Client: A lone histidine sits among the isoleucines and prolines of this site. What protein is it part of?

Consultant: An NAD(P)-binding protein from Neoarthrinium moseri, or possibly one domain of it. The structures and binding effects we discuss are a model's computed estimates, not measurements.

Client: The target sequence is: MVLASGPVVLIFGAGANIGQALIKRFAEAGYRVAAVSRSGAEPPAITDGILSIRADLQETSAPTRALGVVKDIYKATPKVFIYNAAHQTSAPDPNNVFSIGTQTLNNDLSIMVSAPWTVATAAFEAWSAEDKTDDEQRTFIYTGNCMPQTIIPIVHLATVGVGKSGAAYWVQLADALYGKKGFRFFFADERTAEGITIGPVPGAESHAQFYLTLAEGKSDIPSYATFVDGKYRKF

The starting minibinder, 77 residues long, is: DDEEIIEVIVSLLEYLLEAIAPIFADENSDSADSKEQIRKYNKAFQLLMLAYEKLKSGNSEDVVDLLKRAIRILRRN

How do they meet?

Consultant: Two binder helices lie across target loops. On the first, Val10, Glu14 and Leu17 cover the target's Pro153 and Ile154, while Leu17, Ile20 and Phe24 reach Pro200 and Val201. On the second, Asn42 and Gln46 hydrogen-bond to the target's backbone, beside Phe45 and Met49. Swaps always refer to the binder, and any residue numbered above 77 is the target's.

Client: The first round takes Gln46 to His and Met49 to Ile, both on the second helix. What happens?

Consultant: Predicted binding is reduced. His46 keeps the hydrogen bond to the Ile198 backbone and gives up Ile196, which Ile49 picks up. However, binder Asn42 loses its bonds to the backbone of Ile198 and Val201. The stiffer side chains may seat the helix differently, though either swap could be responsible.

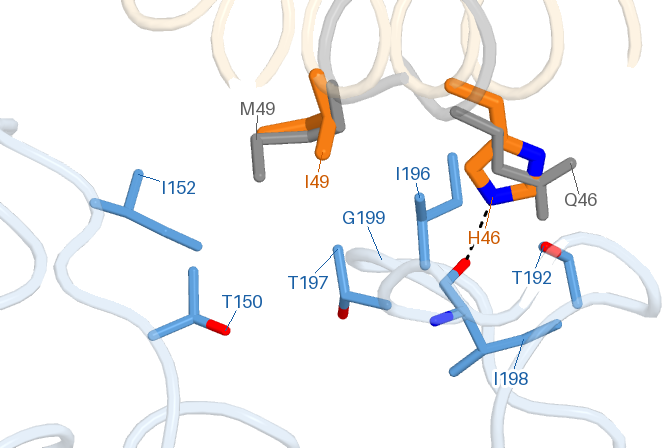
Gln46 to His and Met49 to Ile near target Ile152 and Ile196 to Gly199, with old side chains gray, new ones orange and target residues blue. In every panel, a dashed line is a polar contact in that particular model; the text counts only contacts that most of the models share.

Client: What about Phe24 to Trp with Tyr52 to Ala?

Consultant: The prediction hardly moves. The larger ring stays on Val201 and reaches target Asn17, while Ala52 gives up the tyrosine's contact with Pro153. A gain and a loss may cancel, or neither may matter much. The starting design remains the running best.

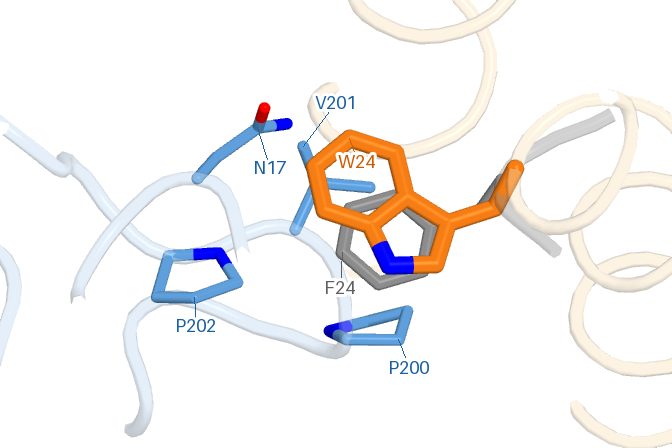
Phe24 to Trp beside target Asn17, Pro200, Val201 and Pro202.

Client: Next come Leu17 to Phe, Glu18 to Met, Asp30 to Asn and Glu53 to Gln.

Consultant: This comes out ahead in the prediction, and all four swaps enter the running best. Phe17 keeps the leucine's contacts with Ile154, Leu157 and Pro200 and adds Gln88 and His156. Met18 rests against His156, which the glutamate only grazed, and binder Glu14 now hydrogen-bonds to that histidine. Asn30, in a loop, makes no lasting contact, and Gln53 eases off Ile196. Fuller nonpolar coverage around His156 is a plausible cause, but no swap is isolated.

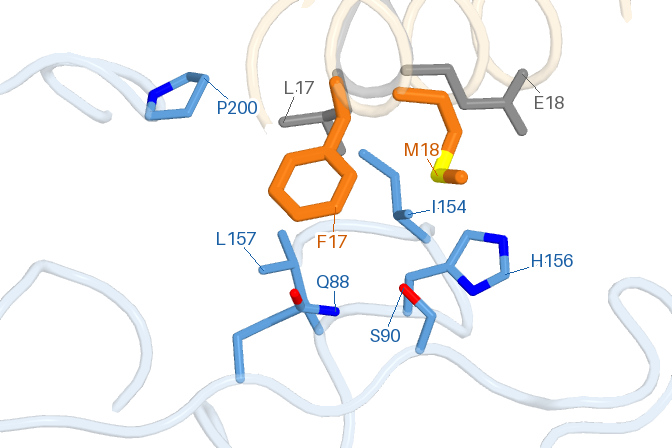
Leu17 to Phe and Glu18 to Met with target Gln88, Ile154, His156, Leu157 and Pro200.

Client: And taking Gln53 to Glu again, with Ser57 to Ala?

Consultant: It ranks about level, so neither is kept. Either residue at 53 just brushes Thr150 and Ile196, and position 57 has no stable contact. That suggests Gln53 contributed little to the previous gain.

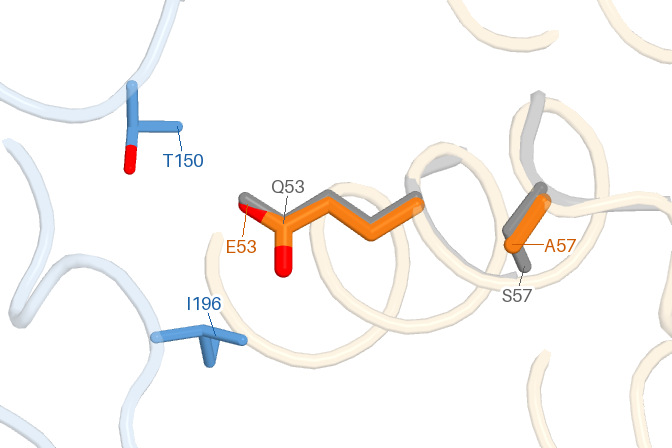
Gln53 to Glu and Ser57 to Ala, with target Thr150 and Ile196.

Client: Suppose the second helix takes Ile38 to Val, Phe45 to Lys, Gln46 to Met and Tyr52 to Arg.

Consultant: The variant ranks far lower, and the model cannot place it reliably. In the running best, Ile38 meets Val201, Phe45 covers Ile154, Gly199 and Pro200, Gln46 bonds to Ile198, and Tyr52 meets Pro153. Putting charges on nonpolar surface and removing a hydrogen-bonding amide could both be costly.

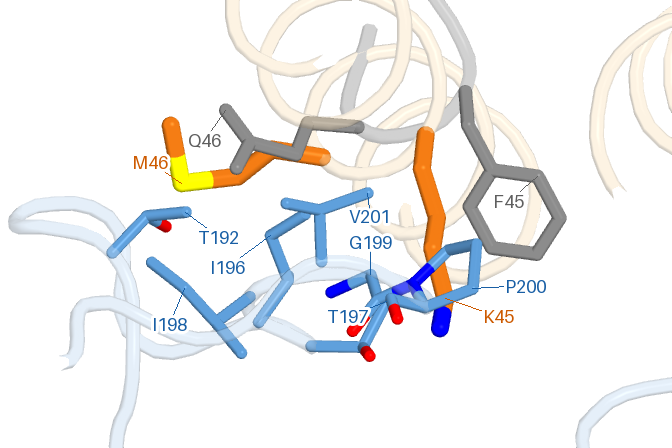
Phe45 to Lys and Gln46 to Met, overlaid on the earlier design's pose, near target Thr192 and Ile196 to Val201.

Client: How about Val10 to Phe, Met49 to Leu, Leu50 to Lys and Gln53 to Ala?

Consultant: Predicted binding drops sharply, again without a trustworthy placement. Val10 normally sits on Pro153, Met49 on Ile152 and Thr197, and Leu50 on Ile196, with Gln53 at the margin. Altered shapes and a charge beside Ile196 might spoil the fit, but there are no dependable new contacts to show it.

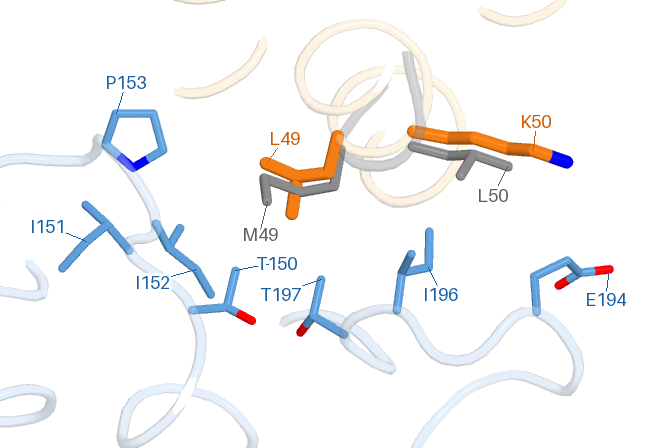
Met49 to Leu and Leu50 to Lys near target Ile152, Pro153, Ile196 and Thr197.

Client: What do Ala21 to Met and Glu27 to Tyr do?

Consultant: The modelled interface improves, and both join the running best. On the first helix, Met21 lightly touches Gln88 and Pro200, where alanine had no steady partner. In the following loop, Tyr27 lies against target Asn17, which the glutamate merely skimmed. Either could help by extending the covered surface.

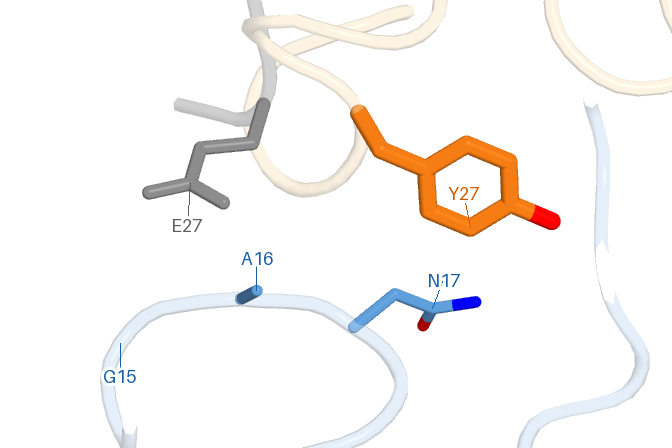
Glu27 to Tyr beside target Gly15, Ala16 and Asn17.

Client: Then Ser57 to Ala with Ile73 to Thr?

Consultant: Predicted binding is essentially unchanged, and neither is adopted. Position 57 and position 73, on the third helix, lack lasting target contacts before and after, which probably explains it.

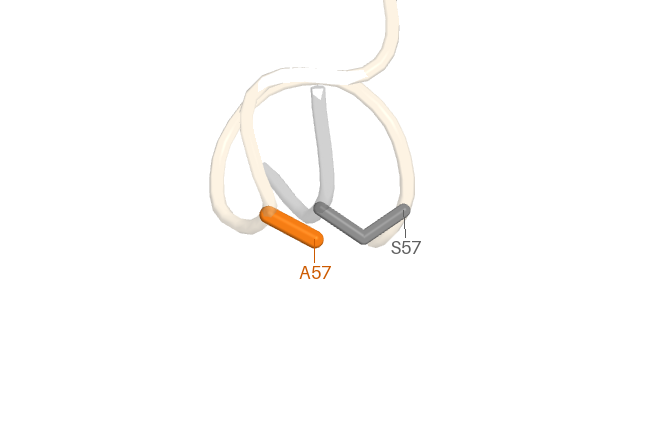
Ser57 to Ala, with no target residue near enough to draw.

Client: Consider Phe17 to Tyr, Ile20 to Ser, Asn28 to Ile and Gln46 to Asn.

Consultant: That underperforms badly in silico. Tyr17 hydrogen-bonds to Gln88 but leaves His156 and Pro200. Ser20 still meets Pro200, with less nonpolar surface to offer, and Ile28 loses the asparagine's faint contacts. The shorter Asn46 bonds to the backbone of Thr197 instead of Ile198. The new hydrogen bonds apparently cannot make up for what is lost.

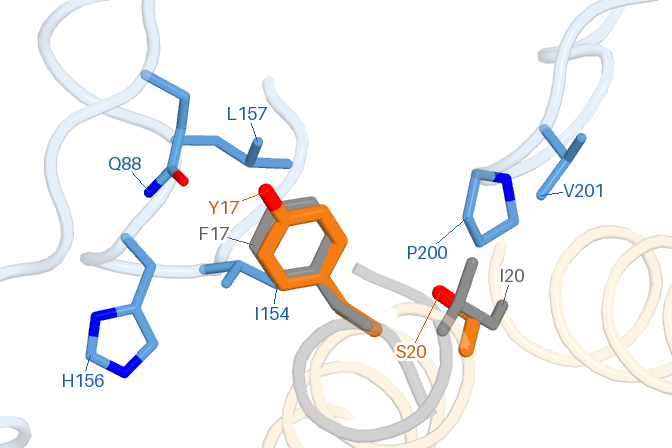
Phe17 to Tyr and Ile20 to Ser with target Gln88, Ile154, His156, Leu157 and Pro200.

Client: Where do Val10 to Lys and Tyr27 to Pro land?

Consultant: About even in the prediction, so the running best stands. Lys10 still meets Pro153, presumably through the hydrocarbon part of its side chain. Pro27 lets go of target Asn17, hinting that this contact is dispensable and that Met21 may have mattered more than Tyr27.

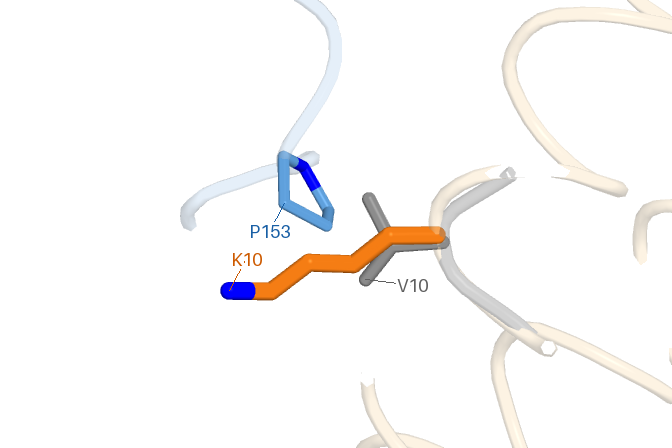
Val10 to Lys beside target Pro153.

Client: Now Glu14 to Asn, Phe24 to Pro, Gln46 to Asn and Gln53 to Asn.

Consultant: The modelled interface deteriorates greatly. Asn14 trades His156 for hydrogen bonds to the backbone of Pro153 and Val155. Pro24 abandons target Asn17, Val201 and Pro202, and may distort its own helix. Asn46 and Asn53 only graze the target, and the Ile198 backbone loses its bonds from both positions 42 and 46. Shortening seems to leave the amide at 46 out of reach.

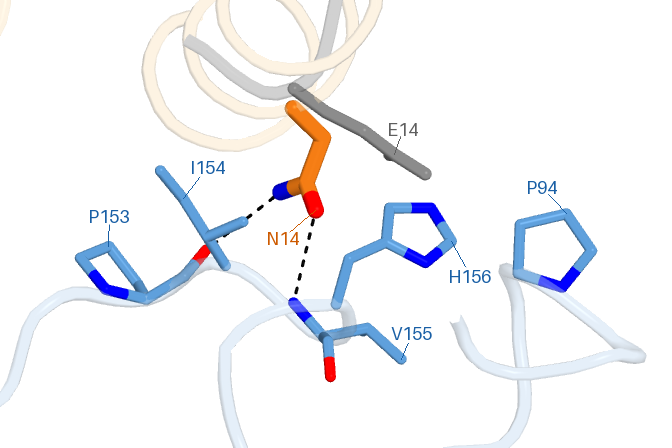
Glu14 to Asn with target Pro94 and Pro153 to His156.

Client: What follows from Glu14 to Trp, Ile20 to Trp, Met21 to Tyr and Gln46 to Leu?

Consultant: A large fall in predicted binding. Trp14 leaves His156 for Pro94, Trp20 stays on Pro200, and Tyr21 hydrogen-bonds to Gln88. Binder Phe17 loses Gln88 and Pro200, perhaps crowded by the new rings. Leu46 still lies against Ile198 but cannot bond to its backbone, and Asn42 loses that bond too.

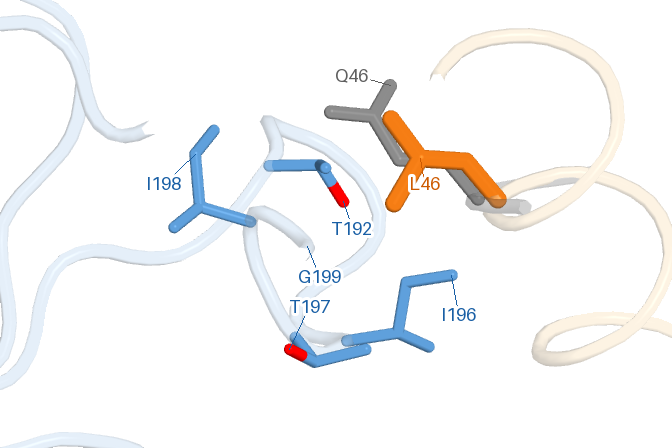
Gln46 to Leu beside target Thr192 and Ile196 to Gly199.

Client: And Phe24 to Lys with Gln53 to Glu?

Consultant: It ties, roughly, in silico and is not kept. Lys24 exchanges the ring's contacts with target Asn17, Val201 and Pro202 for contact with Pro200 and a hydrogen bond to its backbone. Glu53 stays marginal. Position 24 therefore seems not to require a ring.

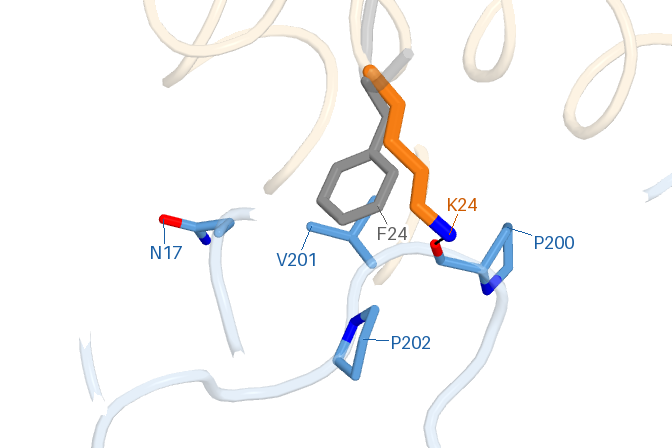
Phe24 to Lys near target Asn17, Pro200, Val201 and Pro202.

Client: How do Val10 to Ala and Met21 to Phe fare?

Consultant: They come out behind in the prediction. Ala10 still meets Pro153, and Phe21 settles on Gln88 while losing a light touch on Pro200. Binder Glu14 and Met49 even gain contacts, so the contacts do not readily explain the decline.

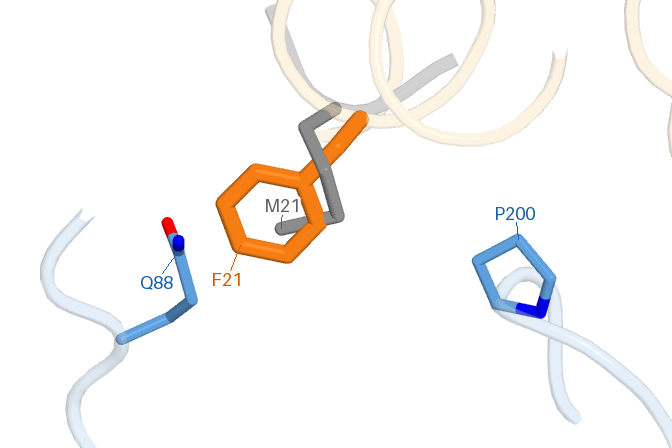
Met21 to Phe with target Gln88 and Pro200.

Client: What of Phe17 to Val and Met18 to Leu?

Consultant: The pair ranks lower. Val17 retains Ile154 and Leu157 but no longer reaches Gln88, His156 or Pro200, and binder Leu13 slips off Pro153. Leu18 keeps the contact with His156, so the smaller side chain at 17 is the likelier cause.

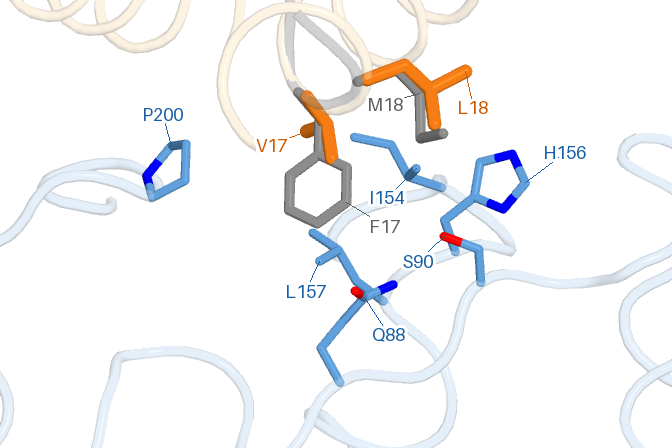
Phe17 to Val and Met18 to Leu with target Gln88, Ile154, His156, Leu157 and Pro200.

Client: Take Phe17 to Thr, Phe24 to Gln, Gln46 to Phe and Gln53 to Ile.

Consultant: Predicted binding is much reduced. Small, polar Thr17 scarcely reaches Ile154 and Leu157, Gln24 only skims Pro200 and Val201, and binder Glu14 loses His156. Phe46 and Ile53 both rest on Ile196, but the bond from position 46 to Ile198 is gone. Both helices seem to lose their hold.

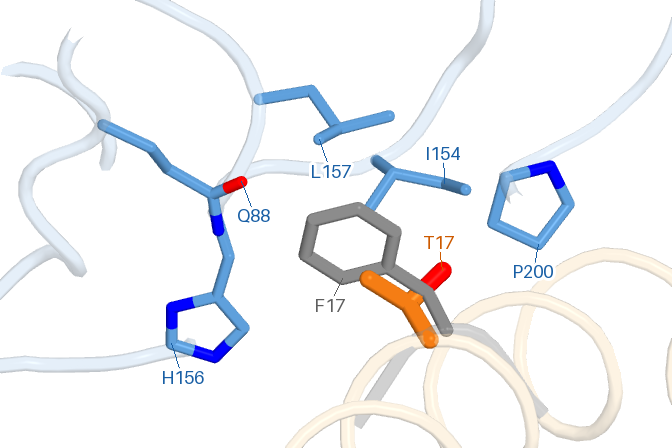
Phe17 to Thr with target Gln88, Ile154, His156, Leu157 and Pro200.

Client: And Val10 to Ala, Asn42 to Gln, Phe45 to Ala and Tyr52 to Phe?

Consultant: That falls far behind in silico. Ala10 and Phe52 still meet Pro153, and Gln42 preserves the backbone bonds to Ile198 and Val201. Ala45, however, loses Ile154, Gly199 and Pro200, while binder Phe17 leaves His156 and Phe24 leaves Pro202. The gap left by the ring at 45 is the main suspect, although Ala10 also appeared in an earlier lower-ranked variant.

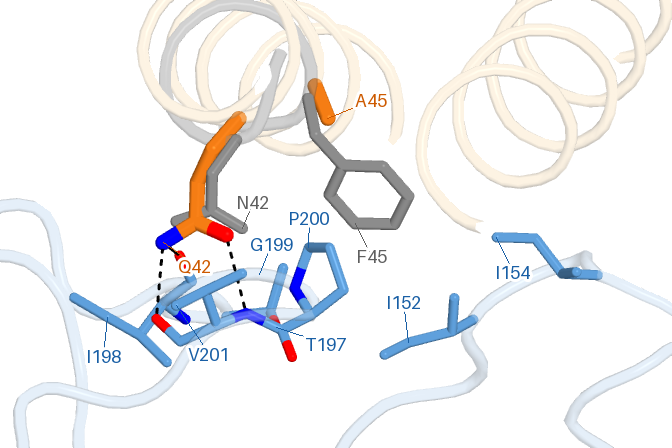
Asn42 to Gln and Phe45 to Ala near target Ile152, Ile154 and Thr197 to Val201.

Client: Which design is best overall?

Consultant: The one carrying Leu17 to Phe, Glu18 to Met, Ala21 to Met, Glu27 to Tyr, Asp30 to Asn and Glu53 to Gln. It outperforms the start in silico, with a confidently modelled interface.

Its sequence is: DDEEIIEVIVSLLEYLFMAIMPIFADYNSNSADSKEQIRKYNKAFQLLMLAYQKLKSGNSEDVVDLLKRAIRILRRN

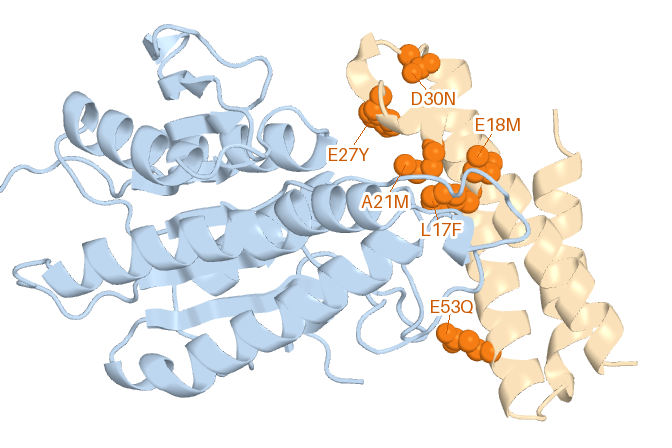
The whole final complex, with the target pale blue, the binder pale orange and side chains that differ from the start as orange spheres.

Client: So what does this target want from a binder?

Consultant: The predictions favor phenylalanines at binder positions 17 and 45, covering the nonpolar surface formed by Ile154 and Pro200. Around His156, they favor Glu14 as a hydrogen-bond partner and a nonpolar side chain such as Met18, with flexible Met21 near Gln88. Along the Ile198 to Val201 backbone, they favor amides that can reach it, Asn42 and Gln46, flanked by nonpolar Ile20, Met49 and Leu50.

Positions 27, 53, 57 and 73 look more forgiving, as do lysine at 10 and lysine or tryptophan at 24. Avoid shrinking either central phenylalanine or making it polar, crowding position 21 with a ring, or replacing Gln46. Every variant that changed Gln46 ranked lower, though always alongside other swaps, so this advice, like the rest, is inferred from combined changes.